# Fitting a nanobody to the bacterial protein YoeB

How does a binder cover oily side chains when charged ones lie right beside them? Burying the first kind is favorable, while stripping water from the second is costly unless they find a partner. This site on YoeB, a putative bacterial mRNA interferase, mixes both across its helices and a neighboring strand.

The target sequence: MMIETDKESEEYTFEYTKKYASDIVLHKKSGQKKLLDKIASFLEELSQHPITGTGQVEPLKGYSERNVYSRRIDKKHRLIYEVFEDKKRVALLSAYGHYDE

The starting nanobody: QVQLVESGGGSVQAGGSLRLSCAASGQLLNLMSVGWFRQAPGKEREGVAALLVINGRTYYADSVKGRFTVSLDNAKNTVYLQMNSLKPEDTALYYCAAGHSVRARRIRPSTFDYWGQGTQVTVSA

Computed backbone of the complex, before any changes:
Amino acid sequence: MMIETDKESEEYTFEYTKKYASDIVLHKKSGQKKLLDKIASFLEELSQHPITGTGQVEPLKGYSERNVYSRRIDKKHRLIYEVFEDKKRVALLSAYGHYDE
Amino acid sequence: QVQLVESGGGSVQAGGSLRLSCAASGQLLNLMSVGWFRQAPGKEREGVAALLVINGRTYYADSVKGRFTVSLDNAKNTVYLQMNSLKPEDTALYYCAAGHSVRARRIRPSTFDYWGQGTQVTVSA
């Protein structure tokens, strides 16, 4: 029987940085509803499969040995995050701006 | 650590309205979900409403859709539950909850890490 297939053991937990938190406040103050919806969909994916999914997932090389990735929010903004597979944790580093164009 | 304190409970006749408030000691913007649960005597605790902090998306139990509204005031760091068209079946101890999971659609207790002590709502016929 195909039963409820949601397995809580697969869920990643989040750590928040001050930079990420302030970025979200800026987007909220700017009335960026669709942008916030895009970020929400990324967070849902990150909680289950942090290195695959939507938003043109890219590992960032400038972080040496760290597992840092980006996802494209829009032309101006990226979600930058770090994955700790051994702890099943995702650190949210920033959600404002774009380093490389 | 987040501490949650509910208020606004009380007694009301069927068809009436109440607004519950949940003041938080820690910054709710550092969380993923907030919500409301309720438990009537002899019943399991059930999900009532949930809200994703990032975008304000809301989810409701079928029994309360169209009558209850969950909201978050970031400036006051407070979660609200507006309850309209109350029925005797809504009588319960109502709990505020908050947590680190984004999986809020099903309004499950496992989504939430922090809980208030509850506020009583009593609806008389």

All structures here are computed, and every effect on binding is judged from a prediction of the interface, with nothing measured. Numbering is sequential along each chain, without an antibody scheme. Each mutant is built from, and compared with, the best design so far, called the reference. Swaps are always in the binder.

## 1. V102P

Binder V102, in the CDR3 loop, rests against target L43 and E44. What happens if it becomes proline?

The mutant ranks better and becomes the reference. Proline keeps both contacts and adds target F14 and S47. Its ring probably fits this patch more fully, and may also stiffen the loop.

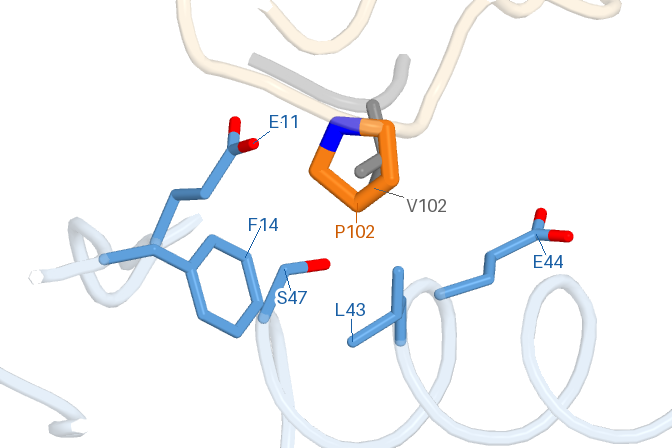
V102P near target F14, L43, E44 and S47, with the old side chain gray, the new orange and the target blue. Throughout, dashed lines are the polar contacts of just the one model drawn; the text counts only contacts that most of the models share.

## 2. M32G and R105K

M32 in CDR1 lies against target F14, Y16 and L43, while R105 in CDR3 forms a salt bridge with target E44. What do glycine and lysine do here?

Computed binding goes up, and both swaps are kept. G32 only grazes target Y16, K105 has no lasting partner, and binder P102 leaves target E44 and S47. However, binder H100 gains a backbone hydrogen bond to target Y16. Removing methionine may let the backbone approach, though neither swap is tested alone.

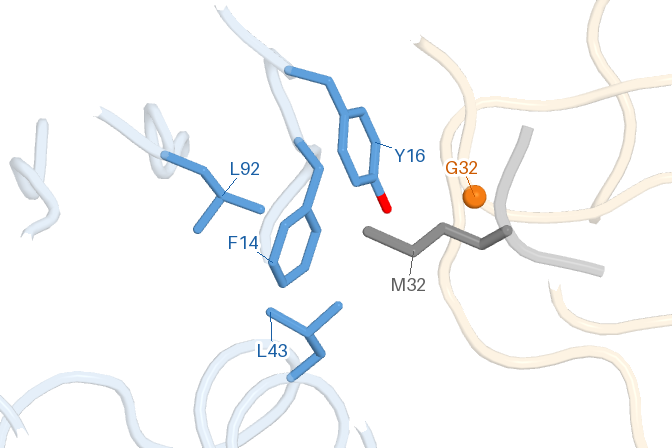
M32G near target F14, Y16 and L43.

## 3. N55Y and R103V

N55 in CDR2 touches target L36 and hydrogen-bonds to D37; R103 in CDR3 makes salt bridges with target E11 and E44. Can tyrosine and valine stand in?

This mutant ranks far worse and is dropped. The prediction cannot place the binder reliably, leaving no contacts to interpret. Losing polar partners for the target's acids is a plausible cause.

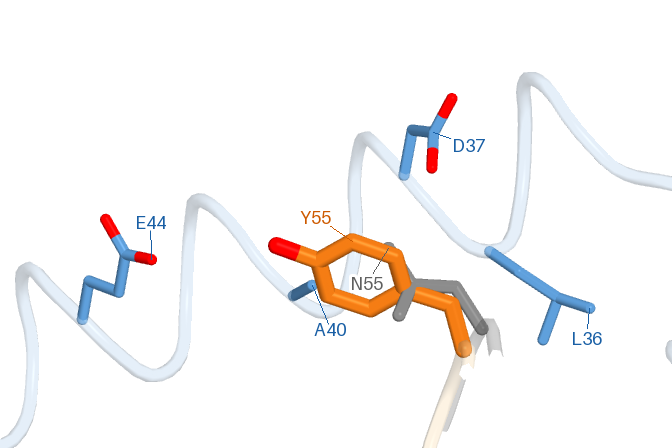
N55Y near target L36, D37 and A40.

## 4. L29I and L31M

In CDR1, L29 brushes target A21, V25 and K28, and L31 brushes target Y16. Does reshaping these hydrophobic side chains matter?

Computed binding goes down, so the reference stands. I29 settles against target K28, M31 still only skims Y16, and binder I54 gains target L36. These contacts do not explain the loss.

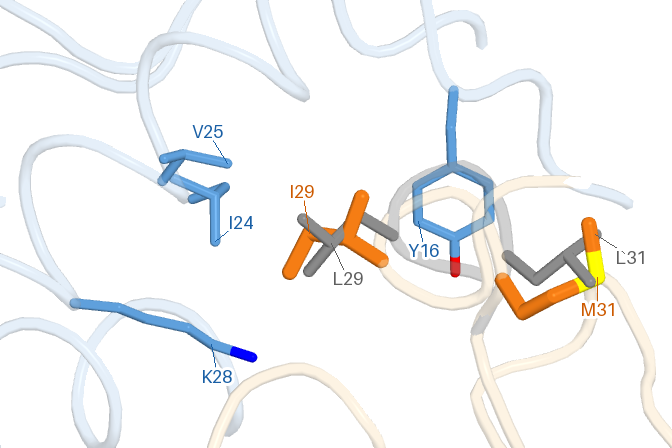
L29I and L31M near target Y16, V25 and K28.

## 5. N55Q

Binder N55 leans on target L36 and hydrogen-bonds to D37. What if its amide sits one carbon farther out?

The mutant ranks far worse, with no dependable binding arrangement, and asparagine stays. Since the chemical group is unchanged, length is the likely issue: the amide may need a precise reach to meet target D37. The tyrosine swap could therefore have been enough to sink mutant 3.

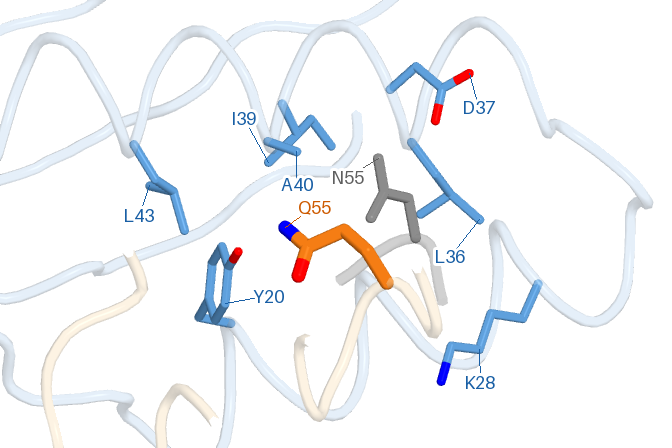
N55Q near target L36, D37 and A40.

## 6. R103Q and R108K

Binder R103 pairs with target E11 and E44, and R108, also in CDR3, with target D6. How do glutamine and lysine compare?

They rank worse, and both arginines remain. Q103 makes only glancing contact with target E44 and S47, as does K108 with D6. Loosening both attachments probably accounts for the decline, in unknown shares.

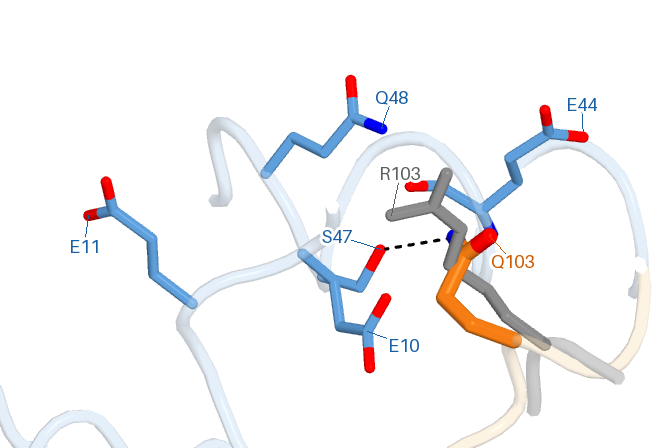
R103Q near target E11, E44 and S47.

## 7. N30L and I54V

N30 in CDR1 skims target Y16 and A21, while I54 in CDR2 sits against target I24, I39 and A40. What follows from leucine at the first and valine at the second?

Computed binding goes up, giving a new reference. L30 lies against target Y16 and K18, whose ring and long carbon chain can both suit leucine. V54 keeps its predecessor's contacts and adds target L43, perhaps because a smaller side chain seats more deeply. Either swap, or both, could be responsible.

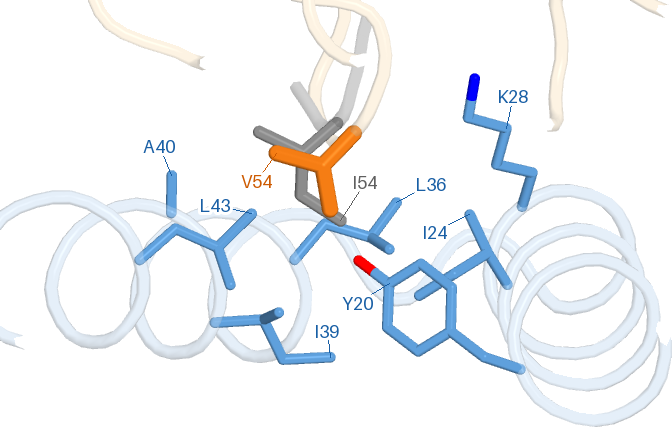
I54V near target I24, I39, A40 and L43.

## 8. L29M

Binder L29 still just reaches target A21, V25 and K28. Does a longer, more flexible methionine change anything?

The ranking is about the same, so leucine stays. M29 presses against target I24, V25 and K28, and binder V54 gains a backbone hydrogen bond to K28. The cost of ordering a flexible side chain may offset the added contact.

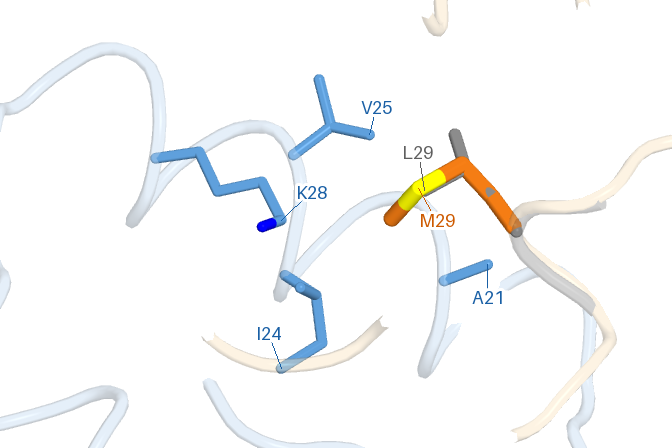
L29M near target I24, V25 and K28.

## 9. R103N and R108L

Binder R103 now touches target S47 as well as bridging to E11 and E44, while R108 has no regular partner. What if they become asparagine and leucine?

Computed binding holds about level, and the reference is unchanged. N103 hydrogen-bonds to target E11 and S47, L108 stays unengaged, and binder L29 gains target V25. Hydrogen bonds may be compensating for the lost salt bridges.

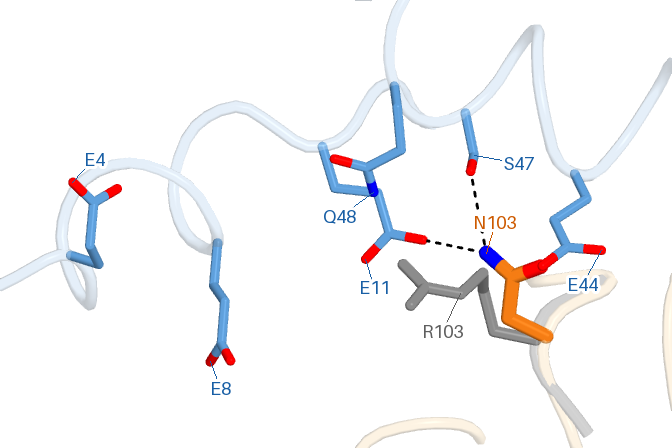
R103N near target E11, E44 and S47.

## 10. L30I and P102R

Binder L30 contacts target Y16 and K18, and P102 covers target F14 and L43. How do isoleucine and arginine fare?

They rank far worse and are discarded. I30 only brushes target Y16, T17 and A21. R102 keeps proline's contacts, hydrogen-bonds to the backbone of target A40 and forms a salt bridge with E44, which binder R103 loses. The new bridge is thus only a trade, and the loosened CDR1 contact or a charge beside oily residues may explain the fall.

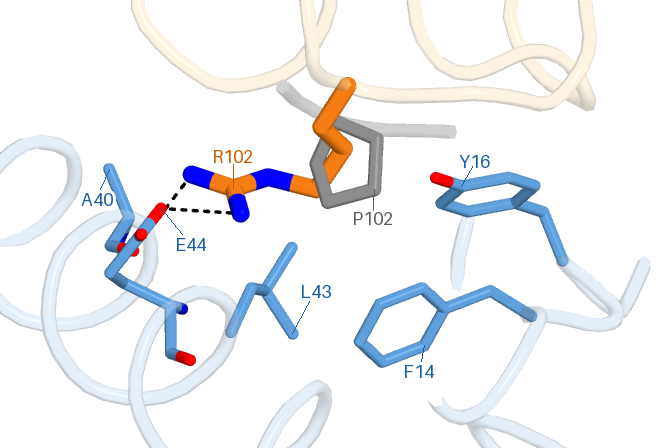
P102R near target F14, A40, L43 and E44.

## 11. R103L

Binder R103 offers both surface contact with target E11, E44 and S47 and a charge for the two acids. What happens with uncharged leucine?

Computed binding hardly moves, and the reference keeps arginine. L103 touches the same residues, while binder R106 picks up a salt bridge with target E11. Charge at 103 appears dispensable, perhaps because contact persists and a neighbor steps in.

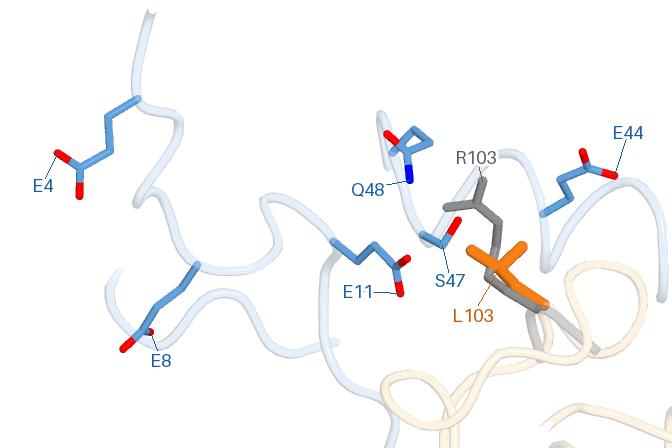
R103L near target E11, E44 and S47.

## 12. L31S and G32N

Binder L31 and G32 each lightly meet target Y16. What comes of making both polar?

Computed binding goes down sharply, and neither swap is kept. S31 remains marginal and N32 lies against target Y16; binder P102 gains target S47, but V54 loses target L43. A side chain at 32 may push the binder out of position, although losing leucine could also unsettle CDR1.

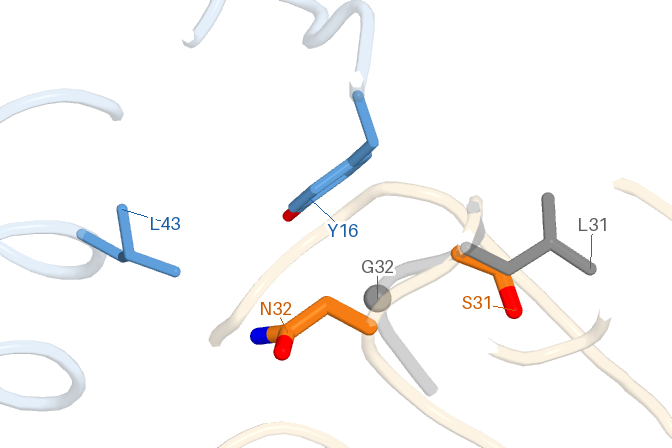
L31S and G32N near target Y16 and L43.

## 13. P102I and R108I

Binder P102 sits on target F14 and L43, and R108 lacks a stable contact. Does isoleucine at both positions shift the ranking?

The mutant roughly ties with the reference, which stays. I102 keeps proline's partners and adds target E44, which binder R103 gives up; I108 remains free. Another compact hydrophobic residue can apparently serve at 102.

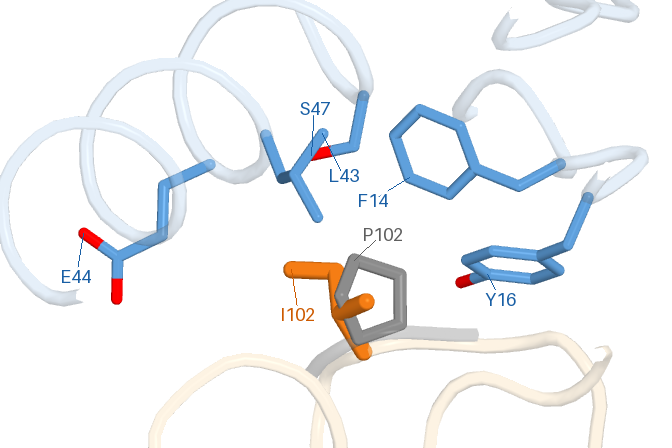
P102I near target F14, L43 and E44.

## 14. R106H

R106 in CDR3 has no consistent contact with the target. What does histidine do there?

Computed binding is essentially unchanged, and the swap is not adopted. H106 finds no partner either, so this position probably contributes little in the reference.

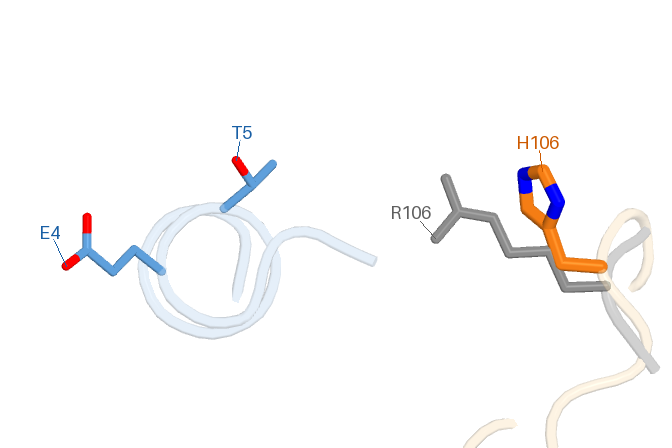
R106H near target E4 and T5.

## 15. L31N and L52Y

Binder L31 grazes target Y16, and L52 in CDR2 grazes target A40. Where do asparagine and tyrosine take us?

The mutant ranks worse and is set aside. N31 still only grazes target Y16, while Y52 touches and hydrogen-bonds to target E44. Binder N55 gains target A40, but binder L30, V54 and R103 lose their packing against target K18, L43 and E44, respectively. The bulky ring may displace its neighbors, or CDR1 may miss its leucine.

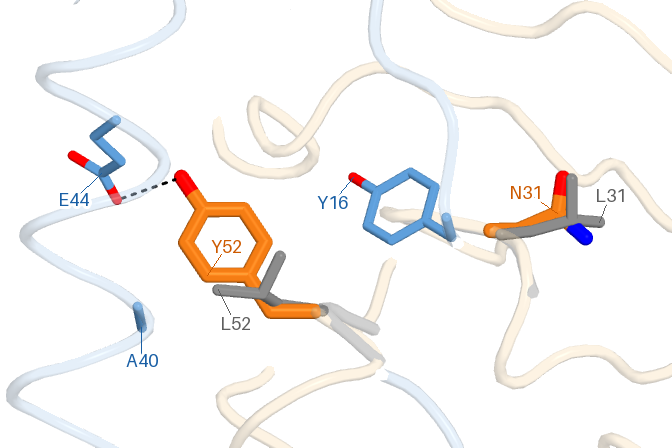
L31N and L52Y near target Y16, A40 and E44.

## 16. V54L and P102L

Binder V54 meets target I24, I39, A40 and L43, and P102 meets target F14 and L43. What if both grow into leucine?

Computed binding goes down steeply, and the reference holds. L54 loses target L43, while L102 keeps proline's contacts. Binder R103 separates from target E44, and binder S110 gains a hydrogen bond to target E8. Both positions remain hydrophobic, so shape is the likelier problem, though the blame cannot be divided.

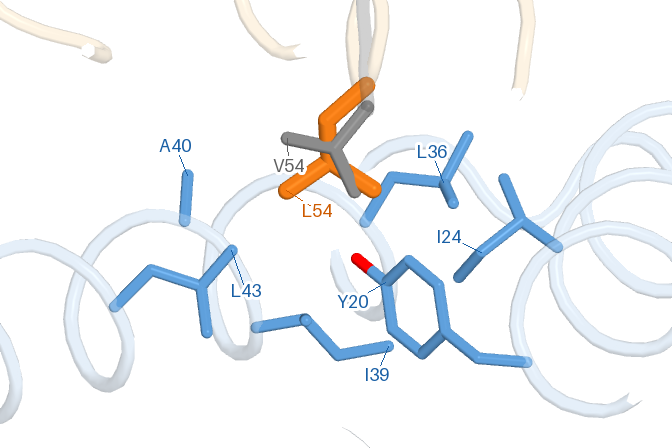
V54L near target I24, I39, A40 and L43.

## What does YoeB want from a binder?

The best design is mutant 7, which carries N30L, M32G, I54V, V102P and R105K and ranks far better than the start, with a confidently predicted interface.

Its sequence: QVQLVESGGGSVQAGGSLRLSCAASGQLLLLGSVGWFRQAPGKEREGVAALLVVNGRTYYADSVKGRFTVSLDNAKNTVYLQMNSLKPEDTALYYCAAGHSPRAKRIRPSTFDYWGQGTQVTVSA

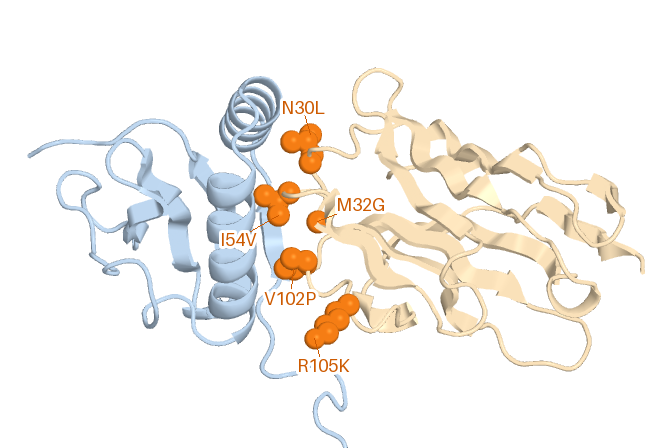
The final complex, with the target pale blue, the binder pale orange and side chains that differ from the start as orange spheres.

The predictions favor compact hydrophobic residues around target L43: valine at binder 54, facing target I24, I39 and A40, and proline or possibly isoleucine at binder 102, facing target F14. Beside target Y16, they favor leucine at binder 30 and glycine at 32. The preferences at 30, 32 and 54 all rest on paired swaps.

The clearest polar preference is asparagine at binder 55, hydrogen-bonded to target D37. Backbone hydrogen bonds also link binder V53 to target K28 and binder H100 to target Y16. Binder 103 accepts arginine, leucine or asparagine, each staying in touch with target E11 and S47, while 106 and 108 look tolerant in the final design.

The predictions argue against lengthening binder 55 and, less certainly, against adding bulk at 32, 52 or 54 or placing arginine at 102. Binder L31 also deserves caution, since every pair of swaps that replaces it ranks worse. An added contact is no guarantee of higher computed binding, especially when it comes with losses elsewhere.